# Fitting an antibody Fv to a group II intron maturase

The surface covered by this binder is mostly helical, with a short strand and a loop alongside. It belongs to a group II intron reverse transcriptase/maturase from Clostridioides difficile. Every structure here, and every conclusion about binding, comes from computation rather than measurement.

Target sequence: MSIPFKDKIEKFLFSNGIVKQRSDNGKLEPIHRPQLLNRTDLEIVTIYNAELRGICNYYGLASNFNKLIYFNYLMEYSCLKTLAGKHRSKVSKIRAMYKDGTG

Starting Fv: VH: QVQLVQSGAEVKKPGSSVKVSCKASGGSLNDYIYSWVRQAPGQGLEWMGGITLELDEINYAQKFQGRVTITADESTSTAYMELSSLRSEDTAVYYCARVHLWDVGDFFWGQGTLVTVSS VL: DIQMTQSPSSLSASVGDRVTITCRASQSIGSNLNWYQQKPGKAPKLLIYAASSLQSGVPSRFSGSGSGTDFTLTISSLQPEDFATYYCQQITILTWTFGQGTKVEIK

Predicted complex (target, then binder):
């Protein structure tokens, strides 16, 4: 399998404020997106889901979408951090709230 | 071309610890999840935990929490698993496995390391 | 935590038979499901990843299907080298969970 989409997906992630590179060790970190904090929970989740599908379709990843466990993780965790920021809460509390309803 | 080479078999006494190494022959550790899976004689596969260096993430199965330590040395492309307070029930083959962060089909197993715990 | 349940735990079959093994997740895992073959004394081999994608070098008689909670591995015409134990596995960044295995024996 080719990984040339890695660079394009990382560019998308950085340019949209979904991840940052930590200054202390250079490691990647999913972060909240401040520009979404005024949206409803449903709007935020819908935006992340649409971006996930749109990126996979745009780069021709539709048949390979499910093998991108890392991309899915980064999107999910950024979404959880955005919701946590909106509610002034922790990711663990947000994950517990949505675990029963989102499956 | 890619190989995961594990350290050799060990015989240990109850109450001691074992540290198994898993060296990759190519690529950066940062691109992969490195996991440890064990298999007792005649038993199924049991996940112990894994490390994802790109995320600074280490995750342990609840059963092994407190007894297992997973580390990695990026300079030598080597992952380690240490299991402490060994019991006879820990006699098993210990496998390392890795999966690429961007392609789950890029998946490899090490050859396995037999750890025998006997009095 | 996600539980993975395989069915059956063992089966006997003849060369040429169609073999079906199922795997059920306790909650939806999408298509984050792998299948492995393991022969005695050997490390497992990846057969199917992402529920339905055939690994390079694996014969086309192997196929996977399903999504969500219910998954199937099918061997369309069993060969002598296919007698082994088969495992399903859910895979995420955070956790891996294996099914208990299905032993396929010669009749």
């Amino acid at each position: 399998m080719s990984i040339p989409f890695k660079d394009k997906i990382e560019k998308f992630l950085f340019s949209n404020g979904i991840v940052k590179q930590r200054s202390d060790n250079g490691k990647l970190e999913p972060i909240h997106r401040p520009q979404l904090l005024n949206r409803t929970d449903l709007e935020i989740v819908t935006i992340y889901n649409a971006e996930l599908r749109g990126i996979c379709n745009y780069y021709g990843l539709a048949s390979n979408f499910n093998k991108l466990i890392y991309f899915n993780y980064l999107m999910e965790y950024s979404c959880l951090k955005t919701l946590a920021g909106k509610h002034r809460s922790k990711v663990s509390k947000i994950r517990a709230m949505y675990k029963d309803g989102t499956g | 071309q890619v190989q995961l080479v594990q350290s050799g078999a060990e015989v240990k006494k109850p109450g001691s610890s074992v540290k198994v190494s898993c060296k990759a022959s190519g690529g950066s550790l940062n691109d992969y999840i490195y996991s440890w899976v064990r298999q007792a004689p005649g038993q199924g596969l049991e996940w112990m935990g894994g490390i994802t260096l790109e995320l600074d993430e280490i995750n342990y199965a609840q059963k092994f929490q407190g007894r297992v330590t997973i580390t990695a040395d990026e300079s030598t492309s080597t992952a380690y698993m240490e299991l402490s307070s060994l019991r006879s029930e820990d006699t098993a083959v210990y496998y390392c496995a890795r999966v690429h962060l961007w392609d789950v089909g890029d998946f490899f197993w090490g050859q396995g390391t037999l750890v025998t715990v006997s009095s | 935590d996600i539980q993975m349940t395989q069915s059956p735990s063992s089966l006997s079959a003849s060369v040429g038979d169609r073999v079906t093994i199922t795997c059920r997740a306790s909650q939806s895992i999408g298509s984050n499901l792998n299948w492995y073959q393991q022969k005695p004394g050997k490390a497992p081999k990846l057969l199917i990843y992402a529920a339905s994608s055939l690994q390079s070098g694996v014969p086309s008689r192997f196929s996977g299907s399903g999504s969500g909670t219910d998954f199937t591995l099918t061997i369309s015409s069993l060969q002598p080298e296919d007698f082994a134990t088969y495992y399903c596995q859910q895979i995420t960044i955070l956790t891996w969970t294996f099914g208990q295995g299905t032993k396929v024996e010669i009749k």

Binder residues carry the label VH or VL and are numbered sequentially along each chain; unlabelled residues are the target's. At the start, CDR-H3 lies against Lys6, Ile9, Glu10, Lys67 and Tyr70. CDR-H2 reaches from Asn25 and Leu28 to Tyr70 and Tyr73, while VL meets Asn66, Lys67, Ile69 and both tyrosines. Each trial mutates the working design, the best so far, and is compared with it.

## Trial 1: VH E54Q + H100N + W102Y + VL S31G

VH Glu54 pairs its backbone with Leu28 and touches Tyr70, and VH His100 has no lasting contact. VH Trp102 rests on Lys6, Ile9, Glu10 and Tyr70, and VL Ser31 hydrogen-bonds to Asn66. In this binder, the four mutations are predicted to boost binding, and all are kept.

VH Gln54 and VL Gly31 hold their partners through backbone hydrogen bonds. VH Tyr102 preserves most of the aromatic packing and adds a hydrogen bond to Glu10, though no single mutation can be credited.

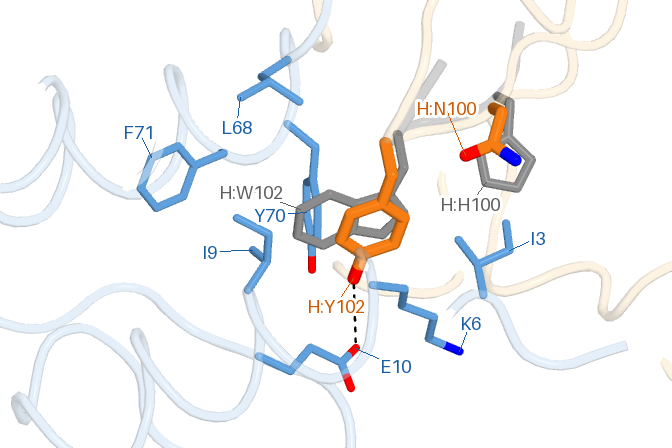
VH W102Y and H100N near Lys6, Ile9, Glu10 and Tyr70, with old side chains gray, new ones orange and target residues blue. Throughout, dashed lines are the polar contacts of just the one model drawn; only those that persist from model to model count as bonds in the text.

## Trial 2: VH L29D + D103A + V104L

VH Leu29 makes no steady contact, VH Asp103 grazes Lys67, and VH Val104 lies against Lys67 with a backbone hydrogen bond. The model says this set strengthens the interface, so it joins the working design.

VH Leu104 gives up that bond but spans Lys67 and Ile69, and VH Tyr102 now reaches Phe5. The other two new residues have no steady partner, so better hydrophobic packing is one plausible explanation.

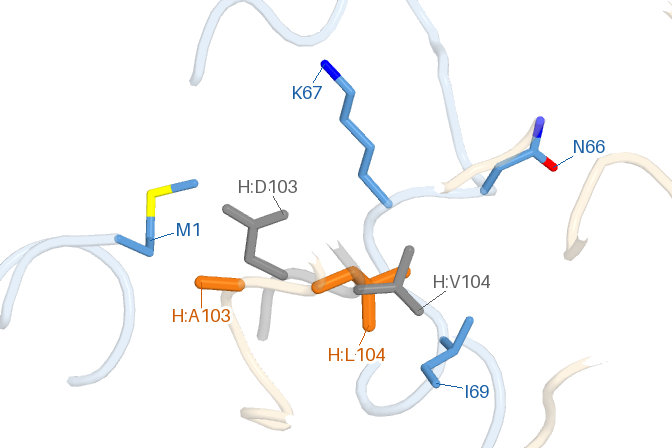
VH V104L and D103A near Asn66, Lys67 and Ile69.

## Trial 3: VH D56N + E57I + L104F

VH Asp56 hydrogen-bonds to Asn25 and touches Lys27, VH Glu57 hydrogen-bonds to Tyr73, and VH Leu104 covers Lys67 and Ile69. The combination is instructive because it is predicted to impair binding severely, and it is dropped.

No reliable pose emerges. Isoleucine cannot hydrogen-bond through its side chain, and removing two acids near Lys27 may also be costly.

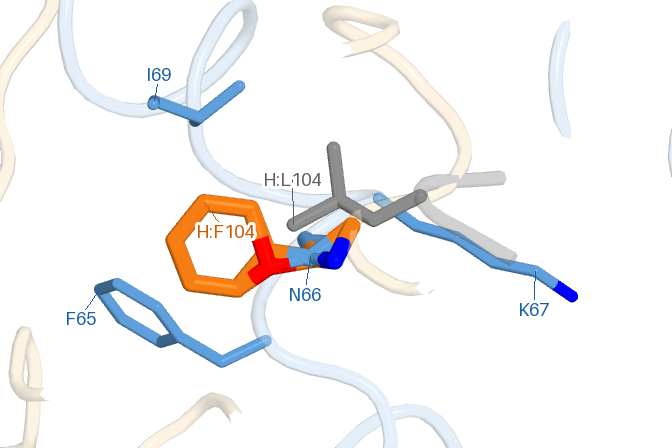
VH L104F beside Asn66, Lys67 and Ile69.

## Trial 4: VH Q54M + L55V + Y102W + VL S53E

VH Gln54 contacts Leu28, VH Leu55 sits against Leu28, Tyr70 and Tyr73, and VH Tyr102 hydrogen-bonds to Glu10. VL Ser53 brushes Asn64 and Lys67. If the binder takes on these mutations, its engagement will likely be impaired, so they are left out.

VH Met54 adds packing on Lys27 and Tyr70, VH Val55 keeps the same neighbours, and VL Glu53 forms a salt bridge with Lys67. VH Trp102 loses Phe5 and the Glu10 hydrogen bond. The contacts give no clear cause, although valine may fill its site less well.

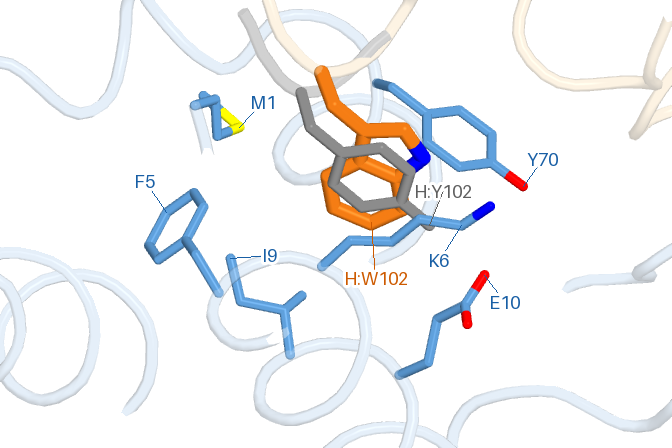
VH Y102W near Phe5, Lys6, Ile9, Glu10 and Tyr70.

## Trial 5: VH Q54E + Y102W + A103D + VL G31S

These mutations restore four starting residues. VH Gln54 holds Leu28, VH Tyr102 lies between the first helix and Tyr70, VH Ala103 has no partner, and VL Gly31 bonds to Asn66. Put simply, the variant is expected to stick about as tightly as before, and the working design stands.

Most contacts persist, and VH Asp103 only skims Met1. The earlier gains may therefore owe something to the mutations still present: VH L29D, H100N and V104L.

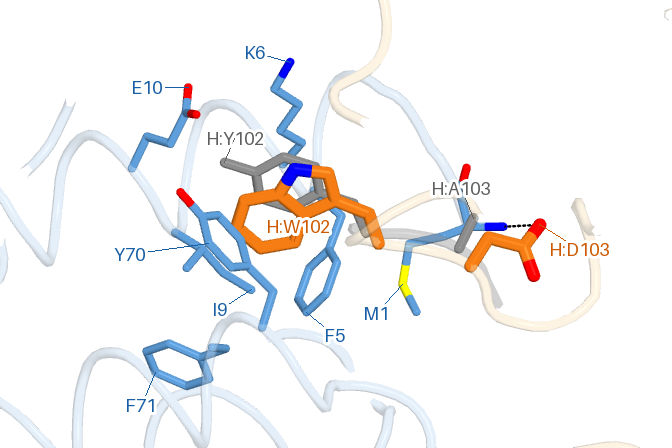
VH Y102W and A103D near Met1, Lys6, Glu10 and Tyr70.

## Trial 6: VL N32V + Y49S + L94R

VL Asn32 lightly touches Asn66 and Ile69, framework residue VL Tyr49 grazes Lys67, and VL Leu94 rests on Tyr73. With these mutations, predicted binding comes out stronger, and all three are carried forward.

VL Val32 settles against Ile69, while VL Ser49 has no steady contact. VL Arg94 still lies on Tyr73 despite the nearby positive charge of Arg95, and VH Glu57 now packs against that ring too. Closer nonpolar contact may explain the gain.

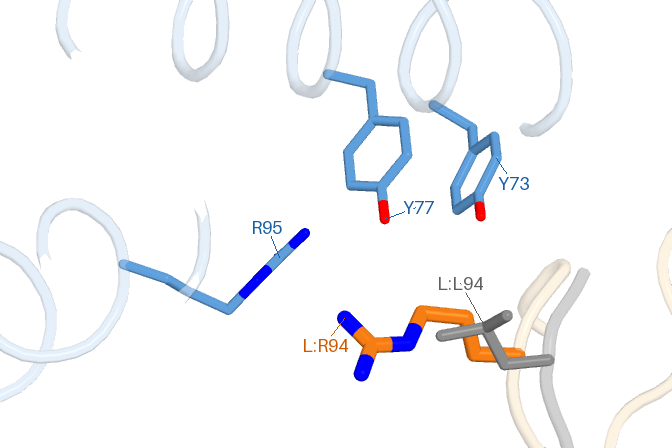
VL L94R beside Tyr73, Tyr77 and Arg95.

## Trial 7: VH Q54M + E57F + VL I93M

VH Gln54 contacts Leu28, VH Glu57 hydrogen-bonds to Tyr73, and VL Ile93 touches Tyr70 and Tyr73. In this binder, the trio is predicted to reduce binding and is discarded.

The methionines add contacts, VH Met54 with Tyr70 and VL Met93 with Ile69. However, VH Phe57 can only pack against Tyr73, and VH Asn30 loses its bond to Lys27. Extra hydrophobic contact apparently does not repay the lost hydrogen bonds.

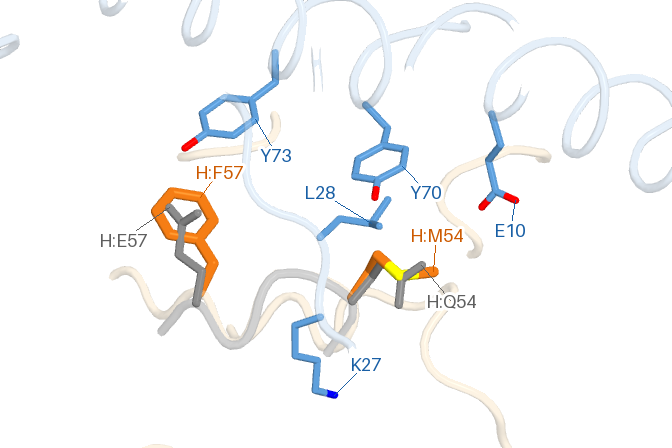
VH Q54M and E57F near Leu28, Tyr70 and Tyr73.

## Trial 8: VH Y102W + L104V + VL R94L

VH Tyr102 contacts Phe5, Lys6, Ile9, Glu10 and Tyr70, VH Leu104 touches Ile69, and VL Arg94 lies on Tyr73. The model says these reversions leave the interface about as strong, and they are not adopted.

Each replacement packs against the same partners, suggesting some latitude in side chain. It also hints that VL Arg94 alone does not explain trial 6.

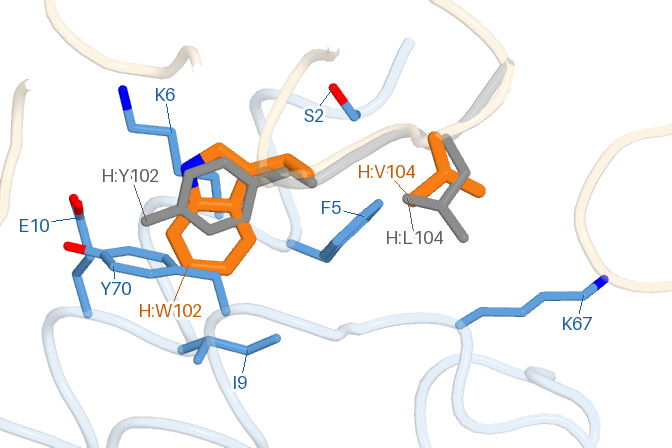
VH Y102W and L104V near Phe5, Ile9, Lys67 and Tyr70.

## Trial 9: VH N30D + T52V + VL G30R + T95D

VH Asn30 hydrogen-bonds to Lys27, while VH Thr52, VL Gly30 and VL Thr95 have no steady contacts. This set deserves a look because it improves predicted binding, and it becomes the working design.

VH Asp30 forms a salt bridge with Lys27, and VL Arg30 makes another with Glu76. VH Gln54 gains hydrogen bonds to Glu10 and Tyr70. Complementary charges on both flanks probably help, though VH Val52 and VL Asp95, still without partners, could contribute indirectly.

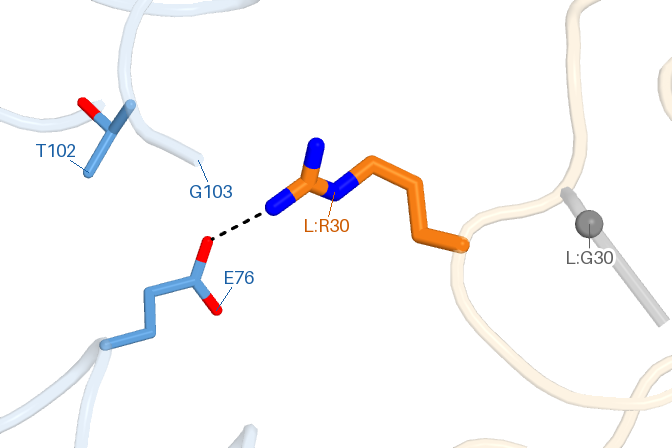
VL G30R near Glu76, with the old binder laid onto the new pose.

## Trial 10: VH D56P + L104P + VL R30P

VH Asp56 brushes Asn25 and Lys27, VH Leu104 covers Asn66 and Ile69, and VL Arg30 pairs with Glu76. If the binder takes on these prolines, its engagement will likely be greatly impaired, so none is kept.

VH Pro56 touches Lys27, but the Ile69 contact of VH Leu104 and the Glu76 salt bridge disappear. Proline also restricts the backbone and may distort these loops.

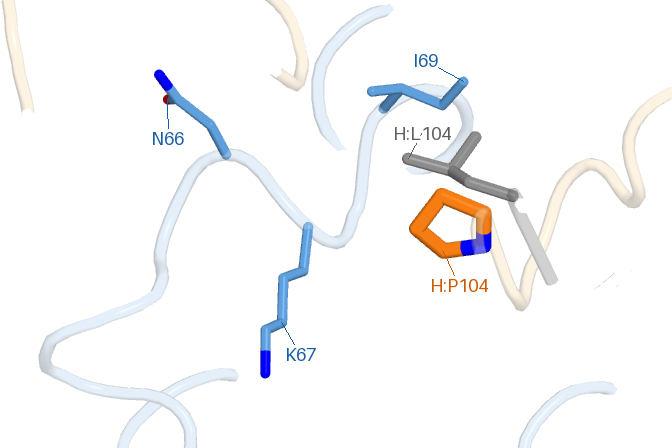
VH L104P near Asn66, Lys67 and Ile69.

## Trial 11: VH L55A + Y102W + VL R30G + V32R

VH Leu55 nestles among Leu28, Tyr70, Tyr73 and Leu74, and VH Tyr102 packs between the first helix and Tyr70. VL Arg30 pairs with Glu76, and VL Val32 skims Asn66 and Ile69. Put simply, this variant is expected to stick far less tightly, and it is set aside.

Its pose is too uncertain to read. Earlier designs accommodate VH Trp102 and VL Gly30, so suspicion falls on the cavity left by VH Ala55 and the bulky charge of VL Arg32.

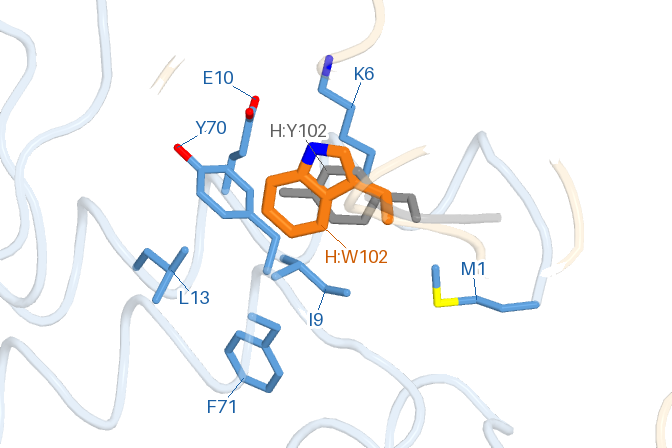
VH Y102W near Lys6, Ile9, Glu10 and Tyr70.

## Trial 12: VH D31L + L55F + VL R30S

VH Asp31 forms a salt bridge with Lys6, VH Leu55 fills its hydrophobic site, and VL Arg30 pairs with Glu76. With these mutations, predicted binding comes out much weaker, and the working design is unchanged.

The model cannot place the binder confidently. Two salt bridges lose their charged partner, and phenylalanine may be too large for the space between Leu28 and Tyr70.

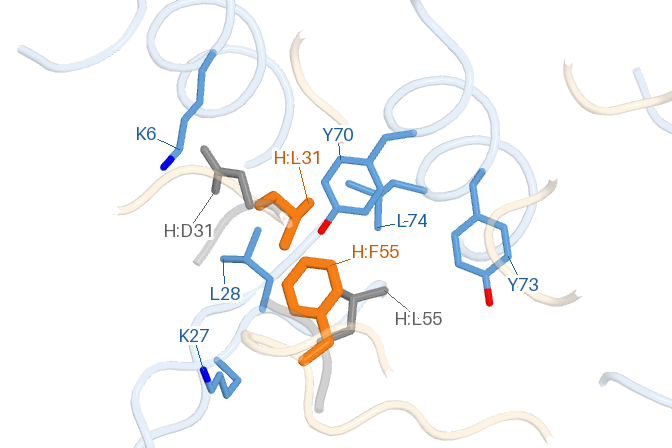
VH L55F and D31L near Lys6, Leu28 and Tyr70, with the variant laid onto the earlier design's pose.

## Trial 13: VH Q54E + Y102W + VL R94L

VH Gln54 now hydrogen-bonds to Glu10, Tyr70 and the Leu28 backbone. VH Tyr102 packs on Phe5, Lys6, Ile9 and Tyr70, and VL Arg94 on Tyr73. In this binder, the three reversions are predicted to reduce binding sharply and are rejected.

No dependable pose results, although each is tolerated in trial 5 or 8. Context may matter: since trial 9, VH position 54 engages Glu10, which could repel a glutamate.

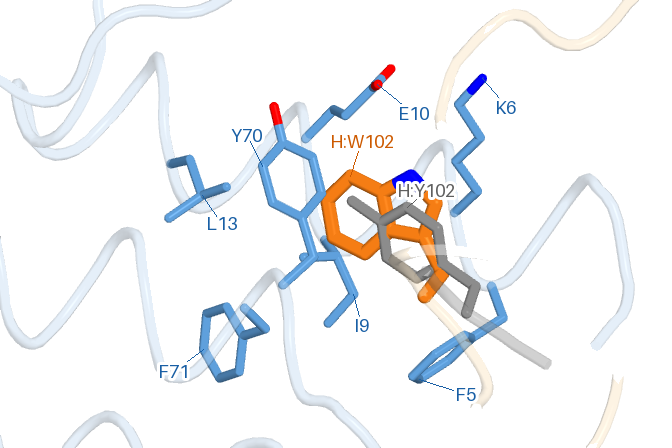
VH Y102W beside Phe5, Ile9, Glu10 and Tyr70.

## Trial 14: VH L53T + VL A50P + I93N

VH Leu53 makes a backbone hydrogen bond to Lys27, VL Ala50 grazes Asn66, and VL Ile93 lies across Ile69, Tyr70 and Tyr73. The model says these mutations greatly weaken the interface, so they go no further.

Without a trustworthy pose, the cause is uncertain. Polar asparagine probably suits that hydrophobic patch poorly, and proline may strain CDR-L2.

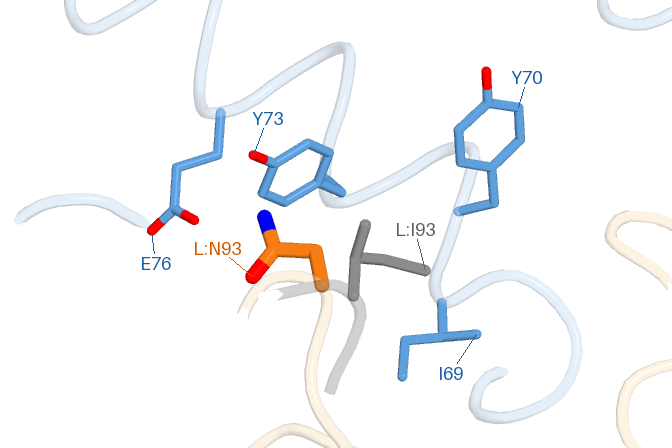
VL I93N near Ile69, Tyr70 and Tyr73, with the variant laid onto the earlier design's pose.

## Trial 15: VH D31H + L55F + VL I93V

VH Asp31 pairs with Lys6, while VH Leu55 and VL Ile93 both press on Tyr70 and Tyr73. The set merits attention because it badly impairs predicted binding, and it is not retained.

Again the binder finds no convincing position. As in trial 12, the acid facing Lys6 is removed and VH Leu55 is enlarged, so these two effects cannot be separated. The smaller VL Val93 may add to the loss.

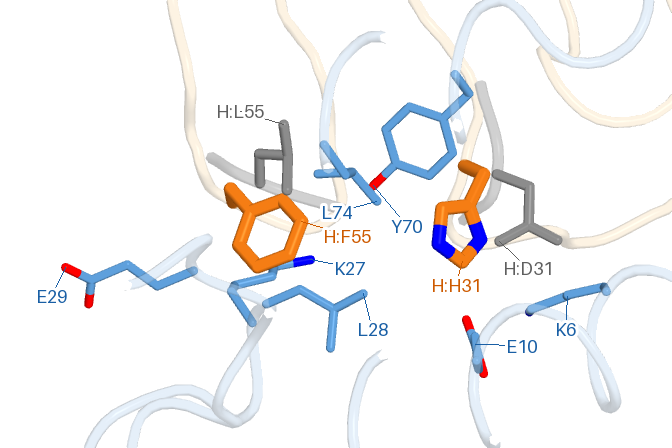
VH L55F and D31H near Lys6, Leu28 and Tyr70, with the variant laid onto the earlier design's pose.

## Trial 16: VH L101N + Y102Q + VL T92M

VH Leu101 rests on Tyr70, VH Tyr102 covers Phe5, Lys6, Ile9 and Tyr70, and VL Thr92 just reaches Ile69. If the binder takes on these mutations, its engagement will likely be severely impaired, so they are abandoned.

No clear pose is predicted. Replacing two packing residues with polar amides probably strips CDR-H3 of its grip, particularly the aromatic ring.

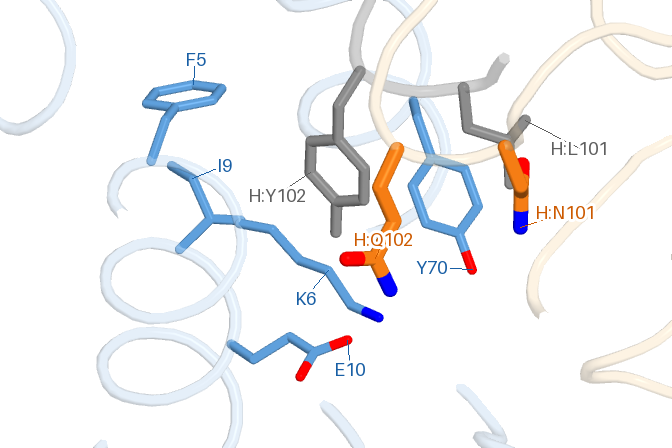
VH Y102Q and L101N near Phe5, Ile9 and Tyr70, with the variant laid onto the earlier design's pose.

## Trial 17: VH Q54K + L101T + L104F + VL R30K

VH Gln54 bonds to Glu10, Leu28 and Tyr70, VH Leu101 touches Tyr70, VH Leu104 covers Asn66 and Ile69, and VL Arg30 pairs with Glu76. Put simply, the variant is expected to stick about as well as before, and the working design remains.

VH Lys54 gains a salt bridge with Glu10 but sits near Lys6, while VL Lys30 only brushes Ile69 and Glu76, so gains and losses may cancel. VH Thr101 and VH Phe104 keep Tyr70 and Ile69 respectively, which points toward the CDR-H2 mutations as the problem in trial 3.

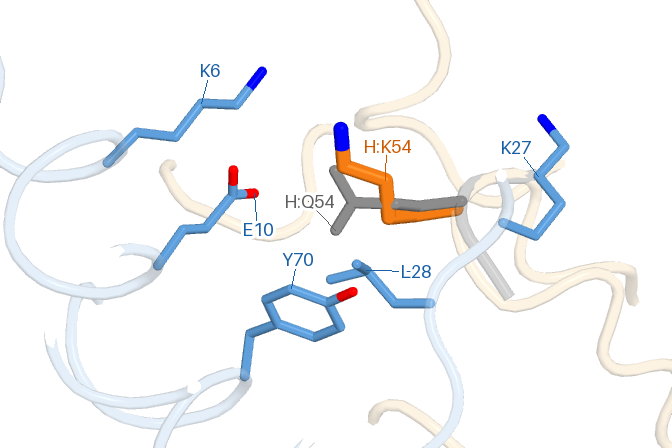
VH Q54K among Lys6, Glu10, Leu28 and Tyr70.

## The resulting design

The best design overall comes from trial 9 and carries the mutations of trials 1, 2, 6 and 9. Its predicted binding is far stronger than at the start, with moderate confidence in the interface.

Final Fv: VH: QVQLVQSGAEVKKPGSSVKVSCKASGGSDDDYIYSWVRQAPGQGLEWMGGIVLQLDEINYAQKFQGRVTITADESTSTAYMELSSLRSEDTAVYYCARVNLYALGDFFWGQGTLVTVSS VL: DIQMTQSPSSLSASVGDRVTITCRASQSIRGVLNWYQQKPGKAPKLLISAASSLQSGVPSRFSGSGSGTDFTLTISSLQPEDFATYYCQQITIRDWTFGQGTKVEIK

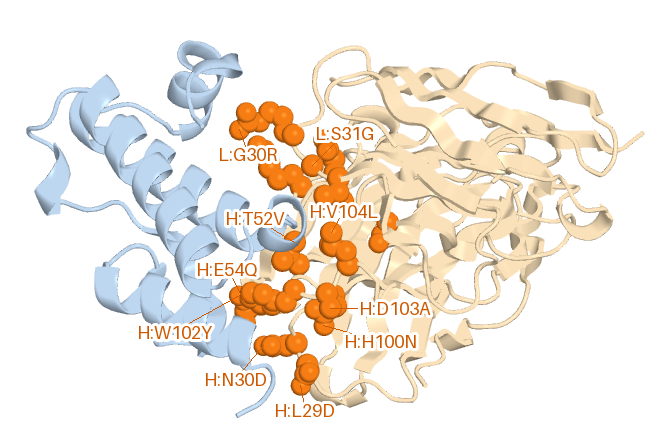
The final complex, with the target pale blue, the binder pale orange and side chains that differ from the start as orange spheres.

## What this target wants

Because mutations always come in groups, these preferences are inferences. The predictions favor a hydrophobic centre around Tyr70 and Tyr73, with leucine at VH 55 and isoleucine at VL 93. They favor an aromatic ring at VH 102, preferably tyrosine in the final context, against Phe5, Lys6 and Ile9. VH 104 accepts valine, leucine or phenylalanine beside Ile69.

Around this centre, they favor matched polar groups: acids at VH 30, 31 and 74 for Lys27 and Lys6, glutamate at VH 57 for Tyr73, and arginine at VL 30 for Glu76. VH 54 pairs its backbone with Leu28 and suits glutamine, or perhaps lysine, facing Glu10.

The predictions argue against resizing VH Leu55, putting polar amides in the hydrophobic centre, adding prolines to contact loops, exchanging the rim's acids for nonpolar residues, or placing an acid at VH 54 once it engages Glu10.